The binder covers a mixed surface on its target, the bacterial [ribosomal protein bS18]-alanine N-acetyltransferase. Strands carrying aromatic, aliphatic and charged side chains run through this surface, bordered by loops and a stretch of helix. All structures and outcomes described here come from computation, not from measurement.

Target sequence: MREIIAIERDSFPSPWSENLFRGEMTNSIARMLVGRVERLPGKPIAGYVVYWRVADEMHLHNIAVRKDQRRKRVAFLLLREAIRASRSEGARWVTLEVRRSNLPAQNLYEKFGFSVKGVRPGYYPDTGEDALIFWADLDRIRPEGEHPSEPANKE

Starting binder sequence: SNGFEKLKPKEKKVLLKHYRRLREKLLSEEITTKEQLEKEIKKALEEIVKELGSVSDEALNIMKAIFTEAGNALLRRVQNGGYYNE

Structure prediction before any mutation:
Amino acid sequence: MREIIAIERDSFPSPWSENLFRGEMTNSIARMLVGRVERLPGKPIAGYVVYWRVADEMHLHNIAVRKDQRRKRVAFLLLREAIRASRSEGARWVTLEVRRSNLPAQNLYEKFGFSVKGVRPGYYPDTGEDALIFWADLDRIRPEGEHPSEPANKE
Amino acid sequence: SNGFEKLKPKEKKVLLKHYRRLREKLLSEEITTKEQLEKEIKKALEEIVKELGSVSDEALNIMKAIFTEAGNALLRRVQNGGYYNE
Repeated sequence: MREIIAIERDSFPSPWSENLFRGEMTNSIARMLVGRVERLPGKPIAGYVVYWRVADEMHLHNIAVRKDQRRKRVAFLLLREAIRASRSEGARWVTLEVRRSNLPAQNLYEKFGFSVKGVRPGYYPDTGEDALIFWADLDRIRPEGEHPSEPANKE
Repeated sequence: SNGFEKLKPKEKKVLLKHYRRLREKLLSEEITTKEQLEKEIKKALEEIVKELGSVSDEALNIMKAIFTEAGNALLRRVQNGGYYNE
């Protein structure tokens, strides 16, 4: 828990509280995946993803990567594993909200086949920024074996 | 996952329509209290029964569980300032 809270505080201007994370851990619809740095002693957490499985939908709620592990495709691998796990549980659709200004995250989601389907005006209270609403059809997301345009060269 | 797979295809479709509607109300802060959430869940279930005409007690219990679990989780997120995804 402490490693996750530290990453969260370093990653976002309005980080989730410890209580919100603990609530997710007791929530039967919530899933959490962690990536660890296997090569380091203690195998510290490199990043995490929190999502929900509701009916045939996956709702991505939070994804973050430890500062010294960024630019190493940790987020890509976490999202790929979350999507694969959700598909194995019967999910057909995935949705998320992302800041209009967060172009790196938007580019990541577009690689997975997400597209913008709407906007939530003023959704982020800290900046007043809009959220873009992304959706993807999991039956049309390229699985790893469909020869993606970028090589999978991360851990 | 709370028995969603046990629902008939028409029941699944109608449930998803109402769940997406409930989620939008929570994310837009139309619903911000537990009392409001409970009212909206009851309303959604009543509308589902009207749309389907006949719904077994088991199917209703599955739908109520899905709404309650997801709705309480969304309300907790809203109340604790968790409005972001990355």

Each design is compared with the parent sequence, the best binder up to that point, and its mutations carry forward only if it scores above that parent.

What does N85R do in the binder's C-terminal loop? The design scores level with the parent sequence, so Asn85 stays. Asparagine hydrogen-bonds to the backbone of target Leu60 and His61 and rests against Glu97. Arginine instead forms a salt bridge with target Glu8, lies against Phe12 and Trp16, and bonds to the Ser14 backbone, apparently an even trade.

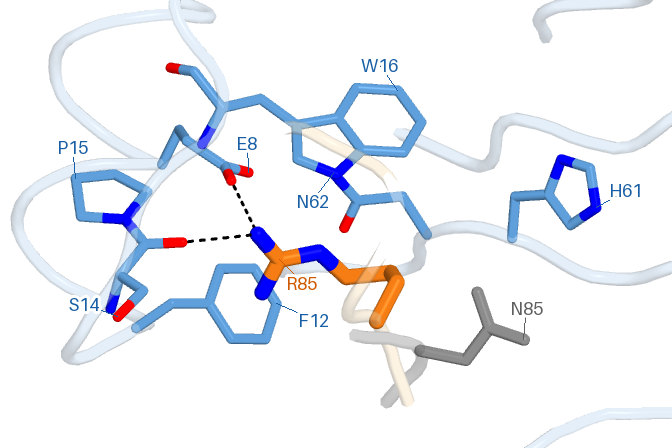
N85R, with the old side chain gray, the new one orange, and target residues including Glu8, Trp16 and His61 blue. Throughout, dashed lines are the polar contacts of just the one model drawn; only those that persist from model to model count as bonds in the text.

How does the neighbouring charge reversal, E86R, fare? It scores above the parent sequence and is kept. Both side chains touch target Phe12, and the salt bridge to target Arg99 is lost, so the local contacts do not explain the gain. It may arise elsewhere: binder Arg20 now meets target Trp135, and binder Tyr84 engages target His61 and Tyr123.

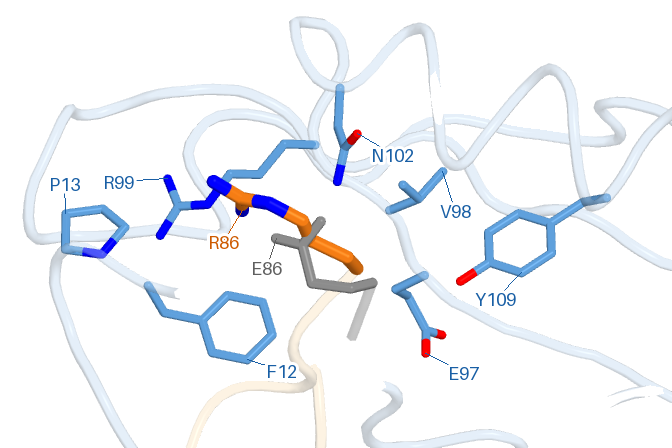
E86R beside target Phe12, Glu97 and Arg99.

What follows from shortening an acid in the binder's first helix with E24D? This design scores above the parent sequence and replaces it. Either acid forms a salt bridge with target Arg120. Aspartate has fewer rotatable bonds, so it may give up less freedom in making the same pair.

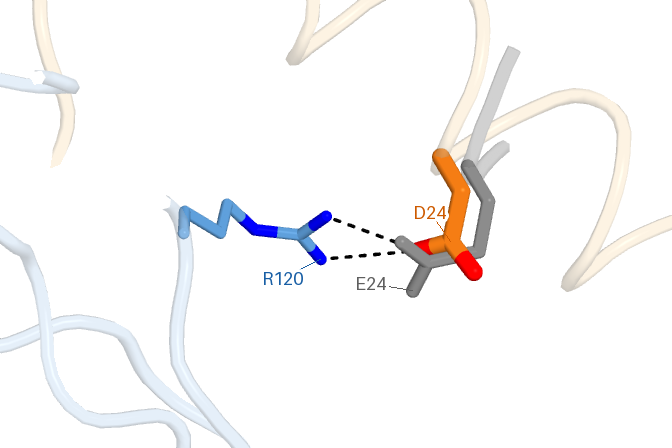
E24D with target Arg120.

What happens with R77F, in the binder's third helix? The result scores above the parent sequence, and Phe77 carries forward. Arginine only grazes target Trp16 and Leu20, whereas phenylalanine settles against both, suggesting that this greasy patch prefers a nonpolar partner. Binder Asn85 also gains hydrogen bonds to the backbone of target Leu60 and Asn62.

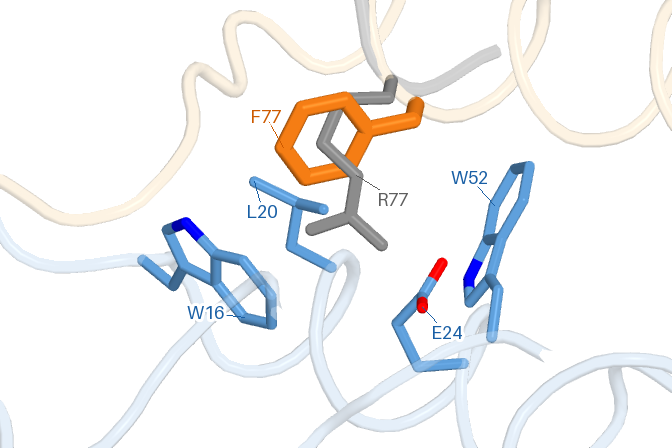
R77F among target Trp16, Leu20 and Trp52.

How do N80L in the third helix and Y84S in the terminal loop perform together? The pair scores above the parent sequence, and both are retained. Leu80 touches target Leu20, as asparagine does, but offers a nonpolar surface. Ser84 gives up tyrosine's contact with target Trp16 and hydrogen-bonds to His61 and Glu97, while its backbone still bonds to target Tyr123 and Tyr124. Either mutation could help, and their effects cannot be separated here.

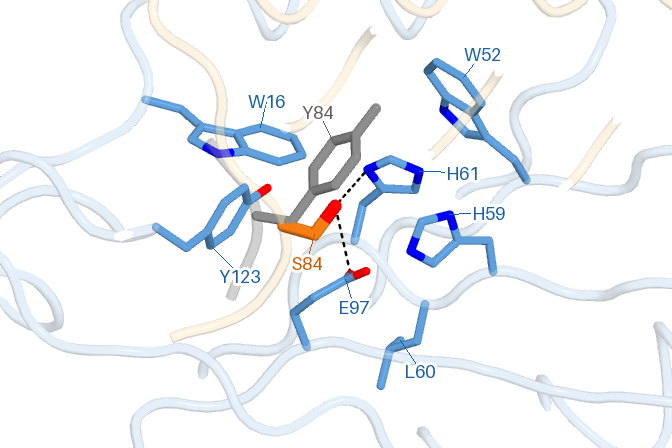
Y84S near target Trp16, His61, Glu97 and Tyr123.

What is the effect of R23S in the first helix? It scores below the parent sequence. In the parent, binder Arg23 forms a salt bridge with target Glu57, although it also lies near the positive target Arg120. Serine makes no lasting contact, so the bridge seems worth more than any relief from repulsion.

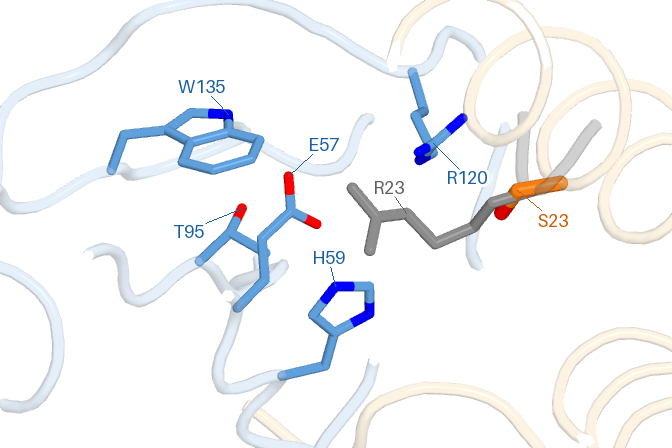
R23S with target Glu57, His59 and Arg120.

Where does F4L, in the binder's N-terminal loop, place? Below the parent sequence, so Phe4 remains. Both residues lie against target Ala55 and Asp56, leaving no lost partner to explain the drop. The broader aromatic ring may simply cover this target loop better.

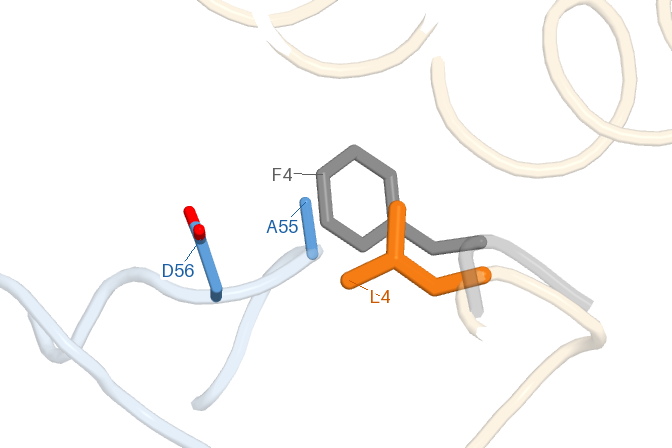
F4L beside target Ala55 and Asp56.

What if R23L puts a branched hydrocarbon on the first helix? The design scores far below the parent sequence. The salt bridge to target Glu57 disappears, leucine only brushes target His59, and binder Phe77 loses touch with target His61. Losing the charge pair probably matters, though the contacts do not explain why the fall is steeper than with serine.

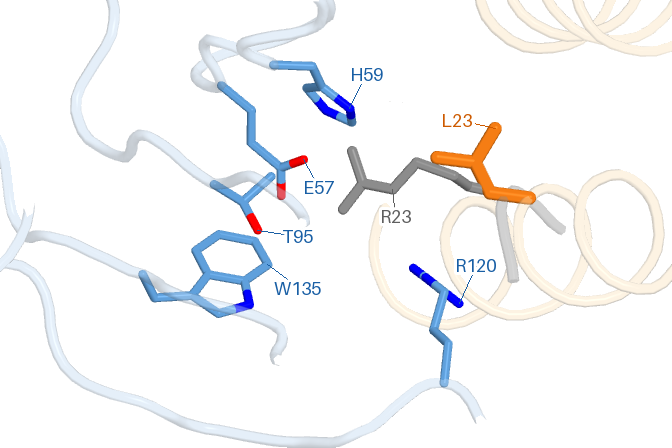
R23L near target Glu57, His59 and Arg120.

How does the third helix respond to F77M? The design ties with the parent sequence, which keeps Phe77. Methionine preserves the ring's contacts with target Trp16, Trp52 and His61 but misses Leu20, and binder Tyr83 lets go of target Ser14. New contacts, including binder Leu27 against target Tyr123, may compensate.

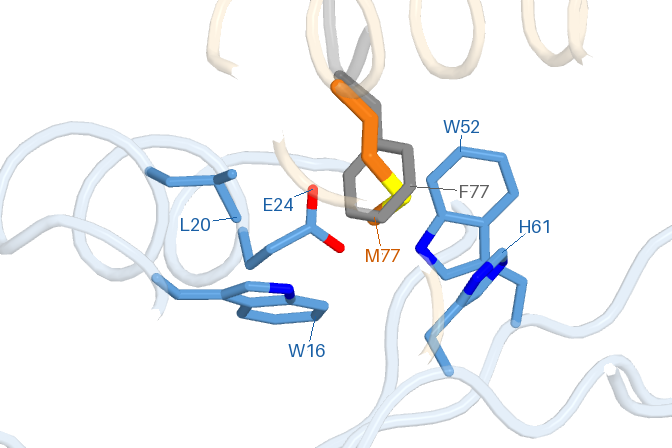
F77M among target Trp16, Leu20, Trp52 and His61.

What comes of R86W at the binder's last residue? It scores below the parent sequence and is dropped. Tryptophan leaves arginine's partner, target Phe12, for Leu60, Ile63 and Tyr109. Meanwhile binder Tyr83 loses its packing with target Ser14, and the backbone of binder Ser84 loses its bond to target Tyr124. Accommodating the bulky ring may pull the loop out of position.

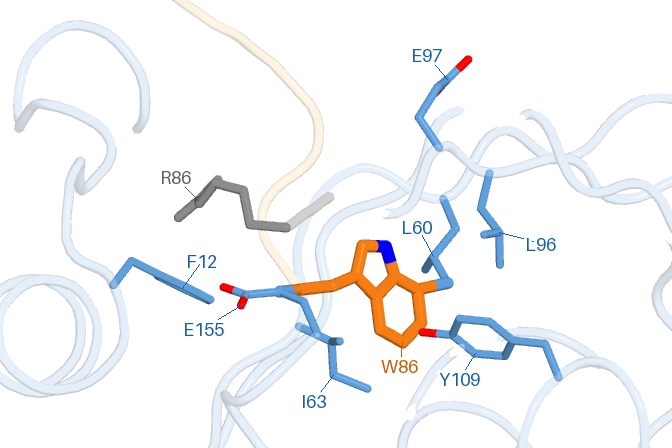
R86W with target Phe12, Leu60, Ile63 and Tyr109.

How does F77L compare in the third helix? It scores about the same as the parent sequence and is not adopted. Like phenylalanine, leucine reaches target Trp16, Leu20, Trp52 and His61. As with methionine, binder Tyr83 releases target Ser14 while binder Leu27 meets target Tyr123. Position 77 appears to need hydrophobic bulk more than an aromatic ring.

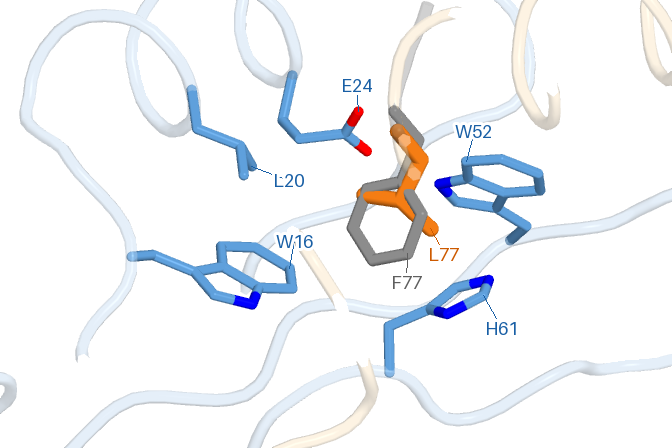
F77L beside target Trp16, Leu20, Trp52 and His61.

What does trimming a first-helix side chain with R23A do? The score falls below that of the parent sequence. Alanine cannot replace the salt bridge to target Glu57 and finds no stable partner, and binder Leu16 also loses contact with Glu57. Since alanine suits helices well, lost interactions are a likelier cause than a weakened helix.

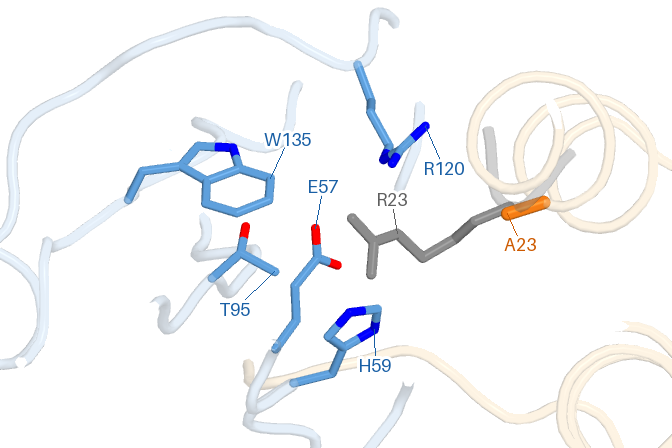
R23A with target Glu57, His59 and Arg120.

And what of R23M, which puts a long, flexible side chain there? This design scores below the parent sequence, leaving Arg23 in place. Methionine holds no consistent contact with the target, and a new hydrogen bond from binder Tyr19 to target His59 does not rescue the design. Length without charge seems a poor substitute opposite target Glu57.

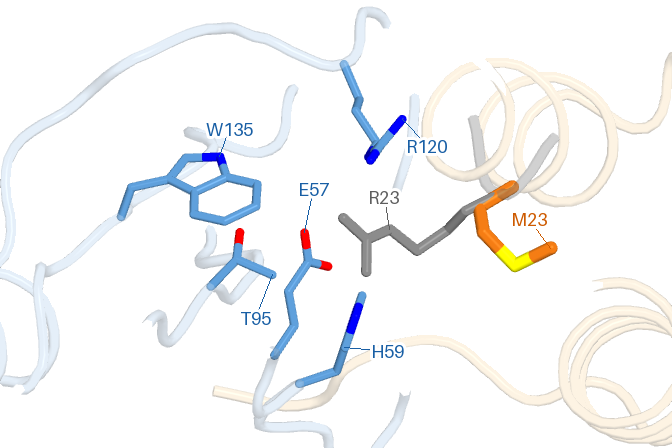
R23M near target Glu57, His59 and Arg120.

How does R86L fare at the end of the terminal loop? It scores on a par with the parent sequence, so Arg86 stays. Leucine exchanges target Phe12 for a site including Leu60, Ile63, Leu96 and Tyr109, and its backbone bonds to target Asn102. Binder Phe77, however, loses target His61. Broader contact at a chain end need not improve predicted binding.

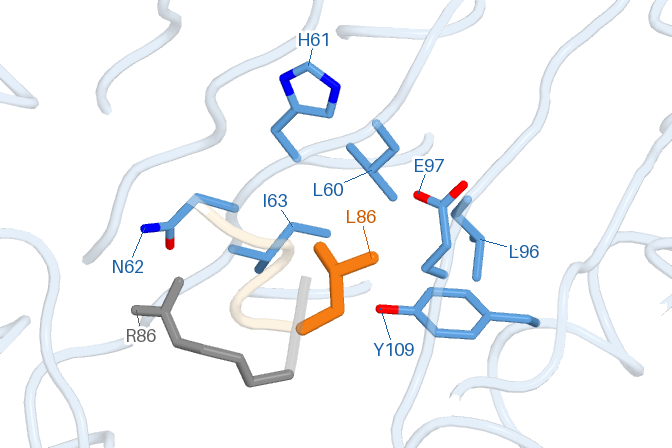
R86L among target Leu60, Ile63, Leu96 and Tyr109.

What happens when Y83L changes an aromatic residue in the same loop? The score is essentially unchanged, and the parent sequence stands. Leucine loses tyrosine's hydrogen bonds to target Ser14 and its contact with Tyr124. It still leans on target Tyr123 and Pro125 and keeps the backbone bond to Trp16, which suggests the Ser14 bonds are dispensable.

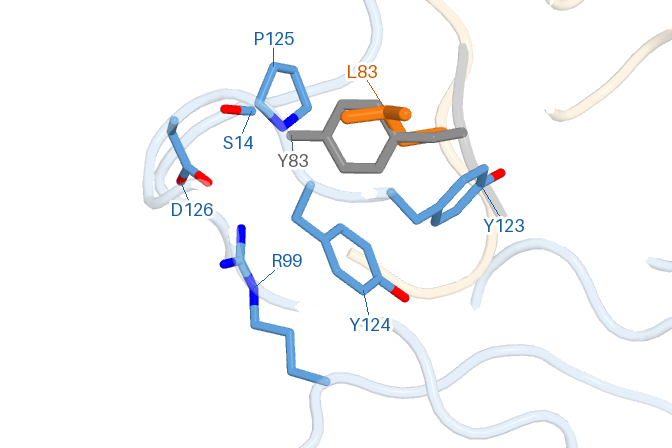
Y83L beside target Ser14, Tyr123, Tyr124 and Pro125.

What about placing a charge there with Y83R? The design scores neither clearly above nor below the parent sequence, so Tyr83 remains. Arginine also loses target Ser14, but lies along Tyr123, Tyr124 and Pro125 and bonds to the Tyr123 backbone. Its own backbone still bonds to target Trp16. Its long hydrocarbon stem plausibly stands in for the ring.

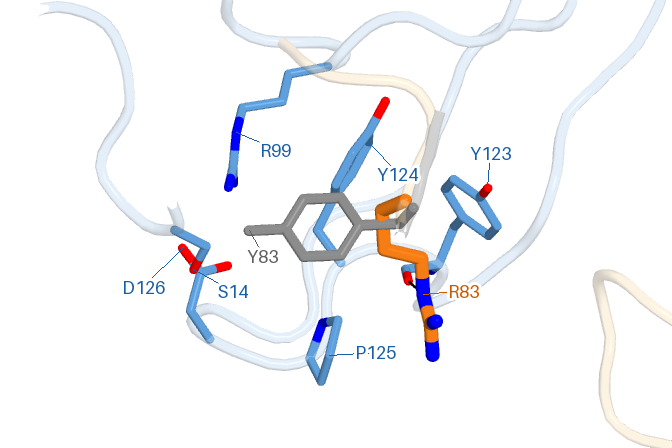
Y83R with target Ser14, Tyr123, Tyr124 and Pro125.

Where does R86Q, a neutral polar residue at the C-terminus, land? About even with the parent sequence, which is retained. Contact with target Phe12 gives way to a hydrogen bond between the backbones of binder Gln86 and target Arg99. As glutamine and leucine both match arginine, the earlier gain from E86R may reflect removing the acid more than adding a positive charge.

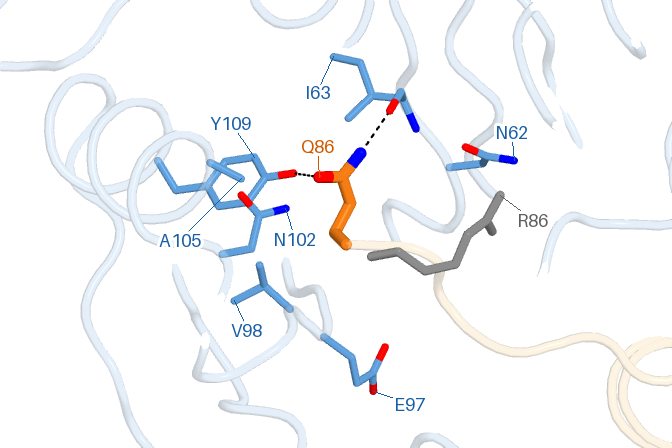
R86Q near target Glu97, Val98, Asn102 and Tyr109.

What does R20Y do in the first helix? It scores far below the parent sequence. Binder Arg20 rests against target Glu57 and Trp135 and forms a salt bridge with the glutamate. Tyrosine keeps the Trp135 contact and hydrogen-bonds to target Arg120, but loses Glu57. As at binder position 23, the missing charge pair is the likely cost.

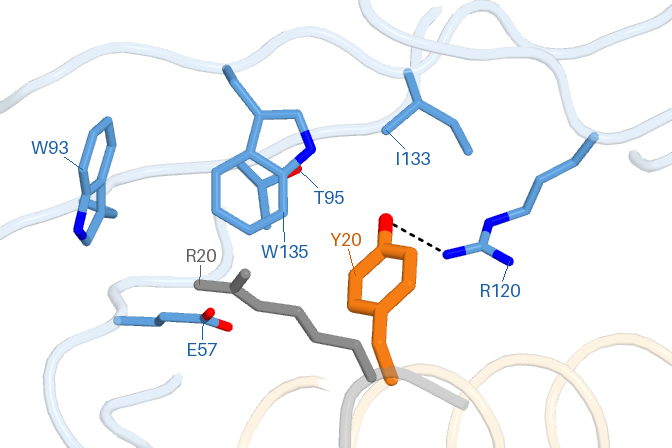
R20Y with target Glu57, Arg120 and Trp135.

The best design overall is the one produced by N80L and Y84S. It carries E24D, R77F, N80L, Y84S and E86R, scores far above the starting binder, and has a confidently predicted interface.

Final binder sequence: SNGFEKLKPKEKKVLLKHYRRLRDKLLSEEITTKEQLEKEIKKALEEIVKELGSVSDEALNIMKAIFTEAGNALLRFVQLGGYSNR

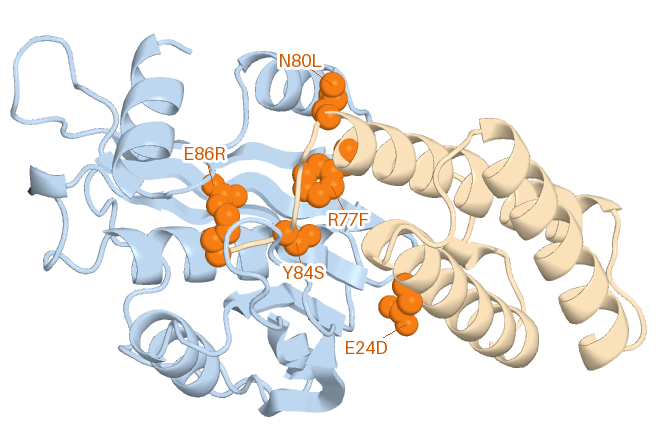
The whole final complex, with the target pale blue, the binder pale orange, and side chains that differ from the start as orange spheres.

The predictions favor a first helix that complements the target's charges: binder Arg20 and Arg23 facing target Glu57, and the short acid Asp24 facing target Arg120. On the third helix, they favor a sizeable nonpolar residue at position 77 against target Trp16 and Trp52, with phenylalanine, leucine and methionine about equal. Phenylalanine is preferred to leucine at binder position 4. Binder Leu80 beside target Leu20 and binder Ser84 bonding to target His61 and Glu97 are supported only as a pair.

The rest of the binder's terminal loop is more permissive, accepting tyrosine, leucine or arginine at 83, asparagine or arginine at 85, and arginine, leucine or glutamine at 86. For predicted binding, the choices to avoid are glutamate or tryptophan at 86, arginine at 77 and, above all, uncharged replacements for the arginines at 20 and 23.